# Substitutions in a nanobody designed against signal peptidase I

The target was signal peptidase I from Chloroflexota: MLKNLFNQKINIIEKSMEPSLLNGSSIIMRKIIFFYKPKRFDIVHFKNNKKNLIKRVVGLSNETIQVRKGILIINGKRISENYISRNHIFDFPEIVIGKGELFVMGDSRKISIDSRKFGPVKTKNILSFYRF

The starting nanobody, numbered sequentially rather than by an antibody scheme, was: QVQLQESGGGLVQTGGSLRLSCKASGRTFSRYTMAWSRQAPGKQREFVASIPPNGDLEYYSGSVKGRFTVSRDNAKETVYLQMNDLKPEDSAVYYCAAARGSPFLGNLELYDYWGRGTQVTVSS

Predicted complex (target, then binder):
Amino acid sequence: MLKNLFNQKINIIEKSMEPSLLNGSSIIMRKIIFFYKPKRFDIVHFKNNKKNLIKRVVGLSNETIQVRKGILIINGKRISENYISRNHIFDFPEIVIGKGELFVMGDSRKISIDSRKFGPVKTKNILSFYRF
Amino acid sequence: QVQLQESGGGLVQTGGSLRLSCKASGRTFSRYTMAWSRQAPGKQREFVASIPPNGDLEYYSGSVKGRFTVSRDNAKETVYLQMNDLKPEDSAVYYCAAARGSPFLGNLELYDYWGRGTQVTVSS
């Protein structure tokens, strides 16, 4: 009973987080009750343009983020992305992430429509998260 | 170095239940994501369920959701798989796996440590 108040089951019906989250699978996520304090690599559930999306937090509030020569660079430092099997991501120029914003990407980098397309998302719009 | 040993497999009728255990030994169990996979003869190994170190944010494959429950007891360094409403297609060798670092939910290639497996056979 108390666990259901703080957690939510989400059915995955898309492929943007493969191979990490498979289409047809389900995941138990922690609900945001008061404040969400983001941690890099959290998997987050949020609404964007009336659609429910699940993506990975890659960039945090007040950071710079870019991909250059297939390598993720945050605040000028190379960051390893061991949650994907290959370093097959499209380059994008440096983006400054605003206060209270998160840069989110799907693990299926070729398929996912994410912050590379629609920009950073507001931290206050995160509904639930999965953290290791 | 982490060593994993599964137990609890056996023969059960369709609709029955089994509980698998996986005892870990070695490095700090409480920092590992634990997972179950299975492999039937002639098929690829498939992901079944995983549970992160904090124990309450489970992830399940579509073929087992609603029927299987993964849990862990960090004090006993043990992960469990409760299997209910078993079907003949659940027959397989079940393997326990462990990964450290972020984040290897359903991607079996990124799990570092594997057990020897335990056989589950579901009769019609």
């Amino acid at each position: 009973m108390l666990k259901n108040l703080f957690n939510q089951k989400i059915n995955i019906i898309e492929k943007s987080m493969e191979p990490s989250l498979l289409n047809g699978s389900s995941i138990i996520m922690r609900k945001i009750i008061f404040f969400y304090k983001p941690k890099r690599f959290d998997i987050v559930h949020f609404k964007n343009n009336k659609k429910n999306l699940i993506k990975r937090v890659v960039g945090l509030s007040n950071e710079t983020i870019q991909v250059r020569k297939g390598i993720l660079i945050i605040n000028g430092k190379r960051i390893s992305e061991n949650y994907i099997s290959r370093n097959h991501i499209f380059d994008f120029p440096e983006i400054v992430i605003g206060k209270g914003e998160l840069f989110v990407m799907g693990d299926s980098r070729k398929i996912s429509i994410d912050s590379r397309k629609f920009g950073p998302v507001k931290t206050k719009n995160i509904l639930s998260f999965y953290r290791f | 170095q982490v060593q994993l040993q599964e137990s609890g497999g056996g023969l059960v009728q369709t609709g029955g239940s089994l509980r698998l255990s996986c005892k870990a030994s070695g490095r700090t169990f409480s920092r590992y994501t634990m997972a179950w996979s299975r492999q039937a003869p002639g098929k690829q190994r498939e992901f079944v369920a995983s549970i992160p170190p904090n124990g309450d944010l489970e992830y399940y494959s579509g073929s087992v959701k609603g029927r299987f429950t993964v849990s862990r007891d960090n004090a006993k360094e043990t992960v469990y798989l409760q299997m209910n409403d078993l079907k003949p297609e659940d027959s397989a060798v079940y393997y326990c796996a462990a990964a450290r670092g972020s984040p290897f939910l359903g991607n079996l290639e990124l799990y570092d440590y594997w057990g020897r497996g335990t056989q589950v056979t579901v009769s019609s």

All the structures and outcomes below came from computer models, and none was checked in the laboratory.

Mutant 1. P52K replaced a proline in the binder's CDR2 that rested against target Tyr130. The substitution was predicted to be strongly deleterious, and no reliable binding pose emerged. A long, charged lysine probably fitted poorly where a compact ring had met the aromatic side chain.

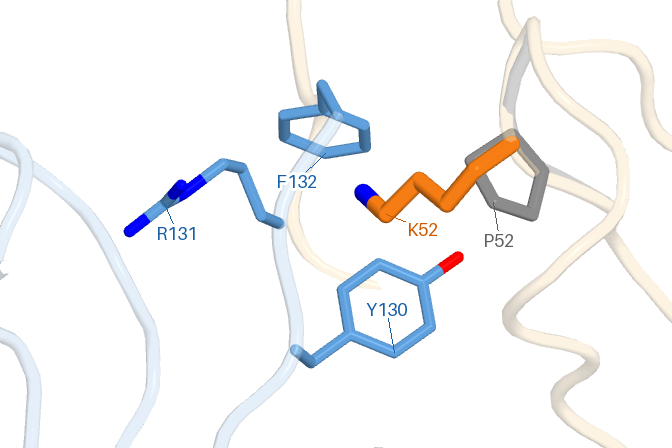
P52K overlaid on the earlier pose near target Tyr130, Arg131 and Phe132, with the old side chain gray, the new one orange and target residues blue. Here and below, any dashes link polar atoms that lie close in one sampled model; some don't hold up in repeat predictions, and the text doesn't count them.

Mutant 2. L105I changed a CDR3 leucine that nestled among target Leu21, Tyr130 and Phe132. The result was a large predicted loss, with the binder's placement left uncertain. Isoleucine is just as hydrophobic but branches closer to the backbone, which suggests that shape mattered in this pocket.

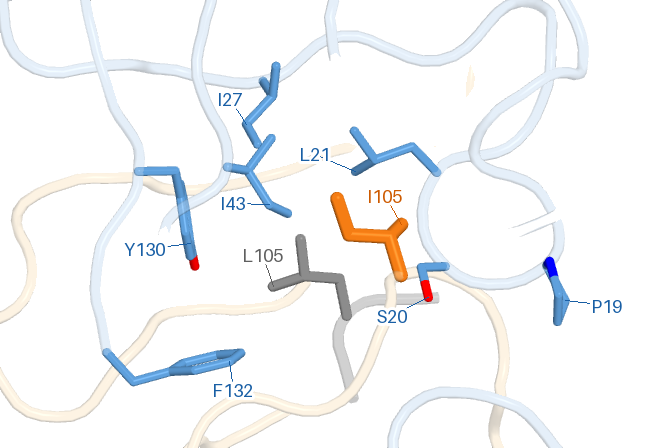
L105I overlaid on the earlier pose, with target Leu21, Ile43, Tyr130 and Phe132.

Mutant 3. E58A shortened a CDR2 glutamate that formed a salt bridge with target Lys3 and a backbone hydrogen bond with target Ile28. This was predicted to be beneficial, and the mutant became the working design. Ala58 kept the backbone bond, but the salt bridge disappeared, as did binder Leu57's contact with target Ile28 and its hydrogen bond to target Tyr130. Those losses do not explain the gain, though a small, uncharged residue may have sat more comfortably beside Ile28.

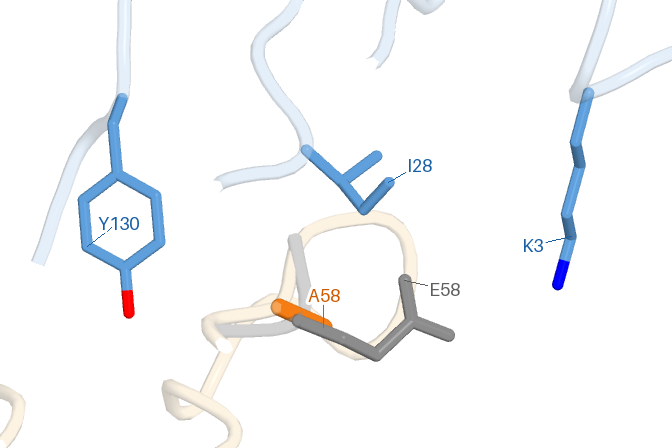
E58A with target Lys3, Ile28 and Tyr130.

Mutant 4. Y59E replaced a CDR2 tyrosine that lay against target Leu21, Ser25, Ser26 and Ile27 and hydrogen-bonded to Ser25 and the Leu22 backbone. A large loss was predicted, and the model could not settle on a pose. Glutamate lacks the ring's broad surface and would probably have put a charge among hydrophobic residues.

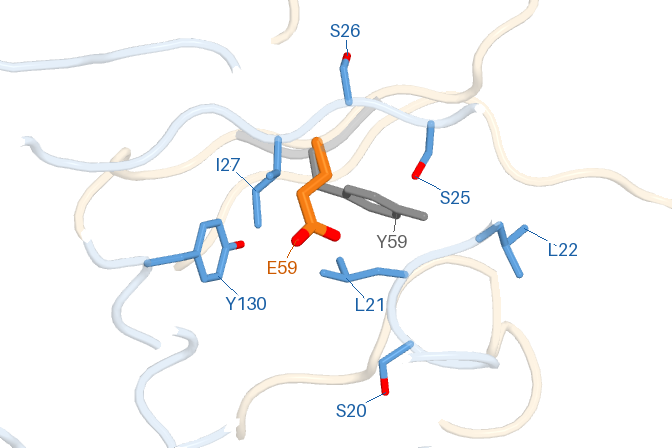
Y59E overlaid on the earlier pose, with target Leu21, Leu22, Ser25, Ser26 and Ile27.

Mutant 5. S102W put tryptophan in place of a CDR3 serine that touched target Phe132. The prediction was strongly deleterious, with no dependable arrangement of the complex. Although aromatic rings often pair well, there may have been too little room here for one so large.

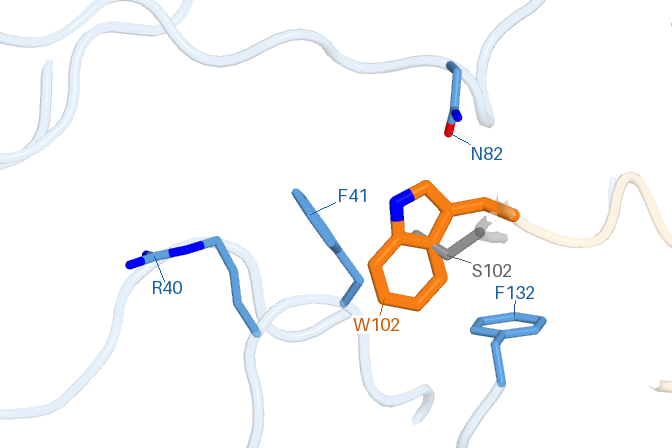
S102W with target Arg40, Phe41, Asn82 and Phe132.

Mutant 6. F104M exchanged a CDR3 phenylalanine that leaned on target Asn82. It brought a predicted gain and was carried forward alongside E58A. Met104 only grazed target Asn82 and Phe132. Elsewhere, binder Tyr59 gained a hydrogen bond to the target's Ser20 backbone, while binder Asn107 lost touch with target Pro19. Shedding a rigid ring beside a polar residue may have helped the loop settle.

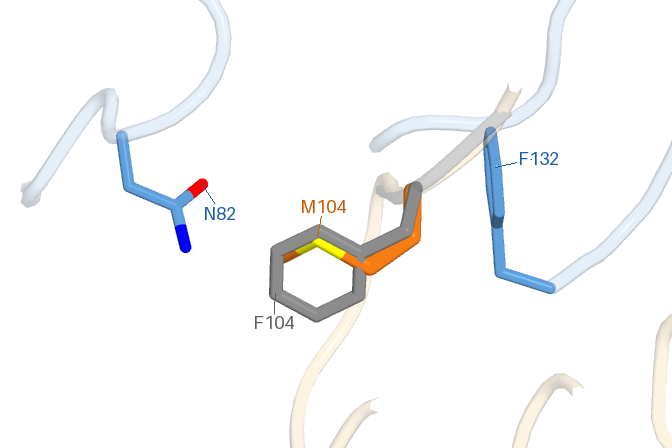
F104M with target Asn82 and Phe132.

Mutant 7. D56S altered a CDR2 aspartate that, in the working design, made salt bridges with target Lys3 and Arg30 and a backbone hydrogen bond to target Asn7. The substitution was predicted to be neutral and was not kept. Ser56 merely brushed target Asn7 and Ile28, so the charge pairs apparently contributed little, perhaps because water competed for them.

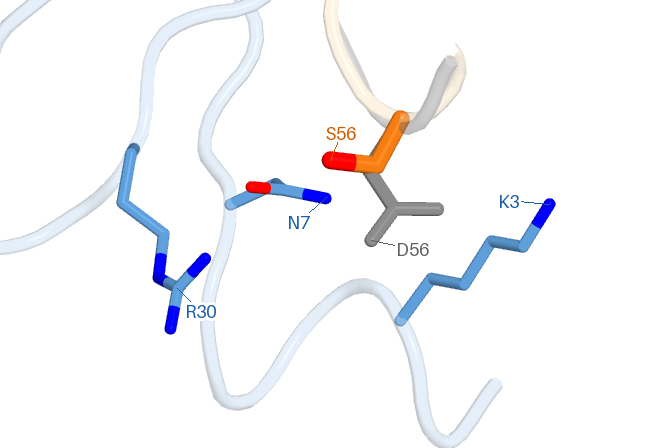
D56S with target Lys3, Asn7 and Arg30.

Mutant 8. D56Y placed tyrosine at the same position, where the aspartate met target Lys3, Asn7 and Arg30. Here the predicted loss was large, and no convincing pose was found. Since serine had removed the charge without penalty, the ring's bulk was the likelier cause.

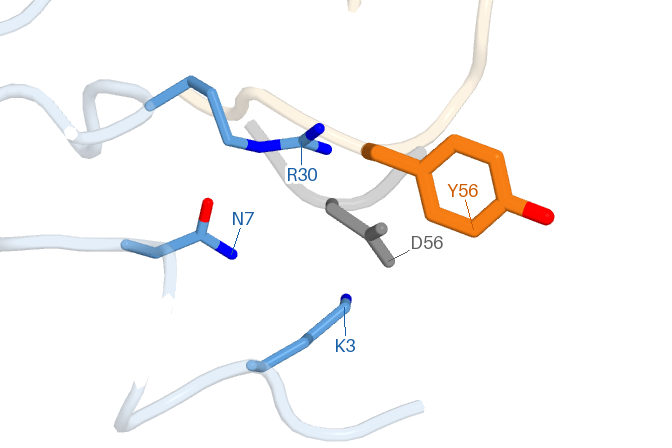
D56Y with target Lys3, Asn7 and Arg30.

Mutant 9. A58E restored the original glutamate in place of an alanine that now both touched target Ile28 and hydrogen-bonded to its backbone. The reversal was predicted to be strongly deleterious and left the pose unresolved. Its direction agreed with mutant 3, but the contacts do not explain its size, since the starting design had docked with Glu58. The effect may have depended on Met104 being present.

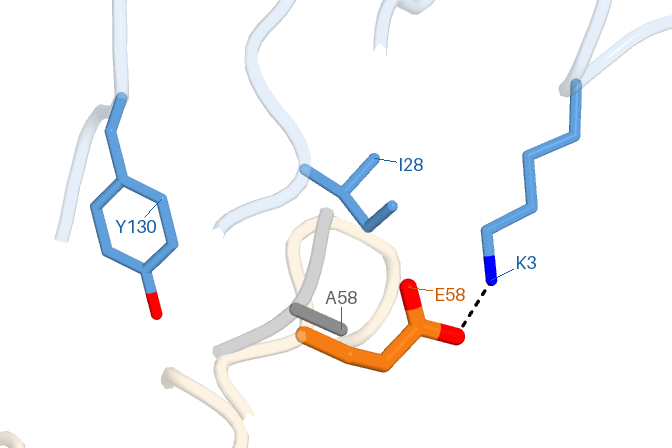
A58E with target Lys3, Ile28 and Tyr130.

Mutant 10. P52F offered target Tyr130 an aromatic neighbor in place of the binder proline that lay against it. A large predicted loss followed, without a trustworthy pose. With both lysine and phenylalanine faring badly, the position seemed to need proline's small size, its restraint on the backbone, or both.

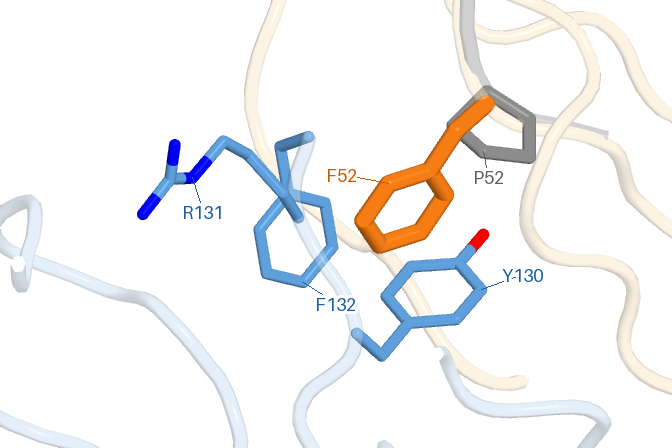
P52F overlaid on the earlier pose, with target Tyr130, Arg131 and Phe132.

Mutant 11. M104G removed the CDR3 side chain that had been skimming target Asn82 and Phe132. This was predicted to be strongly beneficial, and Gly104 joined Ala58 in the working design. The glycine itself made only faint contact with target Phe132, but binder Ser102, Asn107 and Leu110 now met target Phe41, Pro19 and Tyr83, respectively. Binder Tyr59 gave up its bond to target Ser20. The progression from phenylalanine through methionine to glycine suggests that less bulk and more flexibility let the rest of CDR3 fit better.

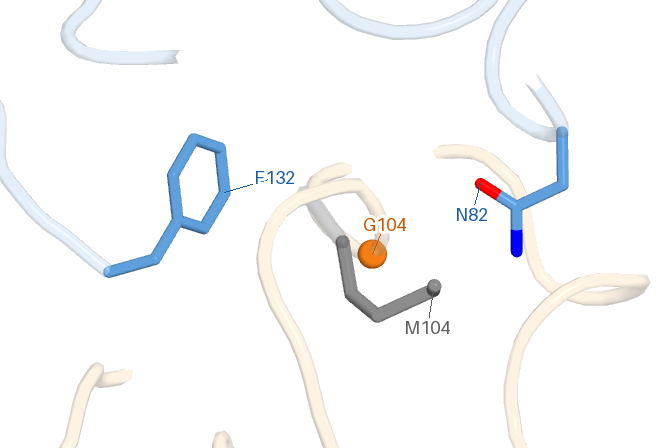
M104G with target Asn82 and Phe132.

Mutant 12. L57E introduced a charge at a CDR2 leucine that sat against target Met29, Arg30 and Tyr130. The model predicted a large loss. Glu57 held no consistent contact with the target, not even with Arg30. The leucine had probably supplied nonpolar packing that a carboxylate could not replace.

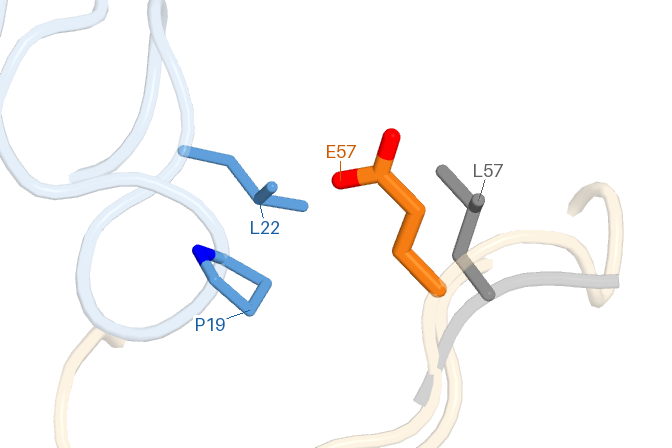
L57E with the old binder overlaid on the new pose, near target Pro19 and Leu22.

Mutant 13. Y59V tried a small hydrophobic residue in place of the binder tyrosine that contacted target Leu21, Leu22 and Ser25 through Ile27. It was predicted to be strongly deleterious. Val59 made only a glancing contact with target Pro19, which binder Asn107 no longer touched. Taken with Y59E, this suggests that the site needed tyrosine's combination of reach, ring surface and hydrogen bonding.

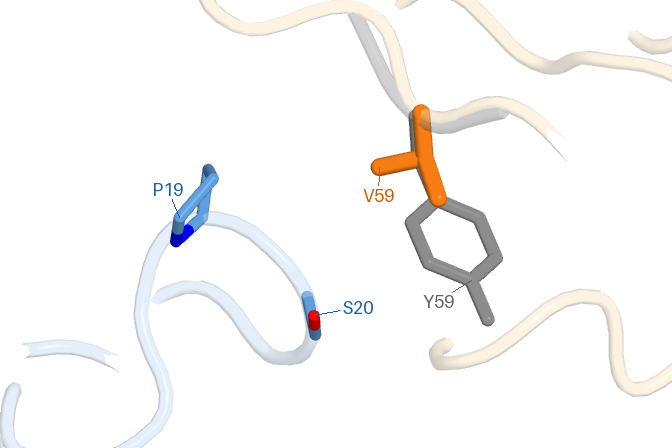
Y59V with the old binder overlaid on the new pose, near target Pro19 and Ser20.

Mutant 14. L105Q substituted glutamine for the CDR3 leucine, by now surrounded by target Ser20, Leu21, Ile43, Tyr130 and Phe132. The outcome was a large predicted loss, with no well-defined pose. Burying a polar amide there was probably costly, and the earlier isoleucine result implied that the pocket selected for shape as well as hydrophobicity.

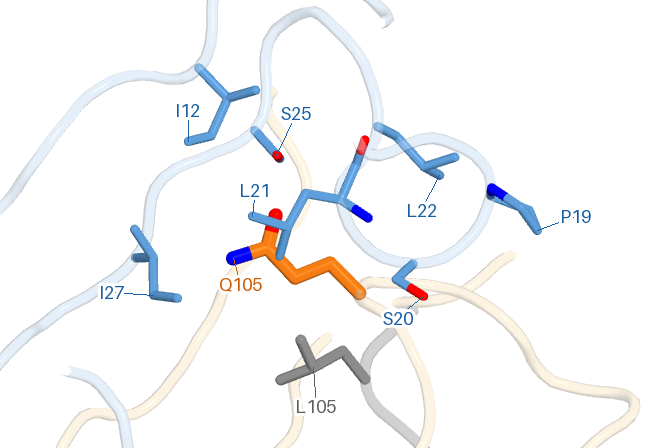
L105Q overlaid on the earlier pose, with target Pro19, Ser20, Leu21 and Ile27.

Mutant 15. S50N enlarged a CDR2 serine that only just reached target Tyr130. The predicted effect was neutral, so the working design stayed as it was. Asn50 formed a hydrogen bond to target Tyr130, and binder Asp56 gained contact with target Lys3. The new bond may simply have replaced one to water.

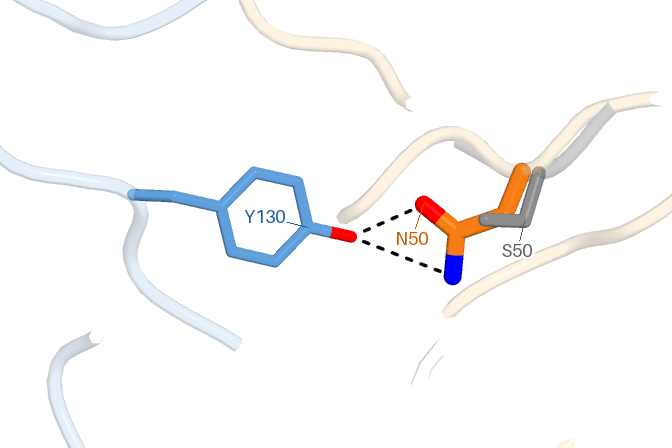
S50N with target Tyr130.

The best design overall was mutant 11, carrying E58A/F104G, a large predicted gain over the start with a confidently modelled interface: QVQLQESGGGLVQTGGSLRLSCKASGRTFSRYTMAWSRQAPGKQREFVASIPPNGDLAYYSGSVKGRFTVSRDNAKETVYLQMNDLKPEDSAVYYCAAARGSPGLGNLELYDYWGRGTQVTVSS

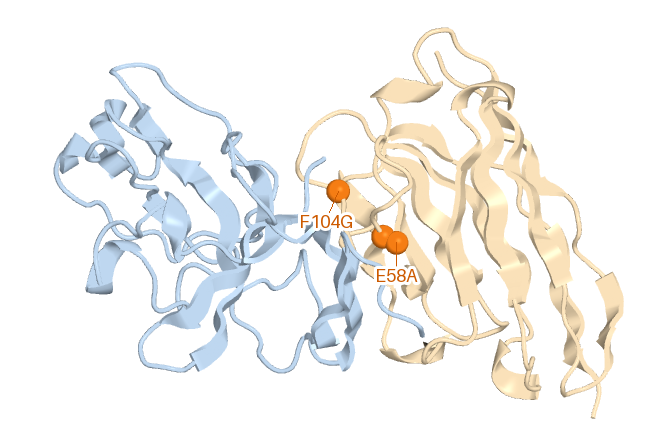
The final complex, with the target pale blue, the binder pale orange and side chains that differ from the start as orange spheres.

For this target, the predictions favored a binder anchored by CDR2 and CDR3. Tyr59 supplied a ring and hydrogen bonds beside target Leu21, Leu22 and Ser25 through Ile27. Leu105 filled the hydrophobic pocket formed by target Leu21, Ile43, Tyr130 and Phe132, while Leu57 and Pro52 provided nonpolar contact with target Tyr130. Backbone hydrogen bonds joined binder Ala58, Tyr60 and Gly106 to target Ile28, Ser26 and Ser20, respectively.

Around these anchors, the models preferred small residues in the binder: alanine at 58, glycine at 104, serine at 102, and aspartate or serine at 56. They disfavored large aromatics at 52, 56, 102 and 104, the charged residues tried at 52, 57, 58 and 59, valine at 59, and either glutamine or isoleucine at 105. Salt bridges to target Lys3 and Arg30 appeared dispensable, and an extra hydrogen bond to target Tyr130 brought no predicted benefit.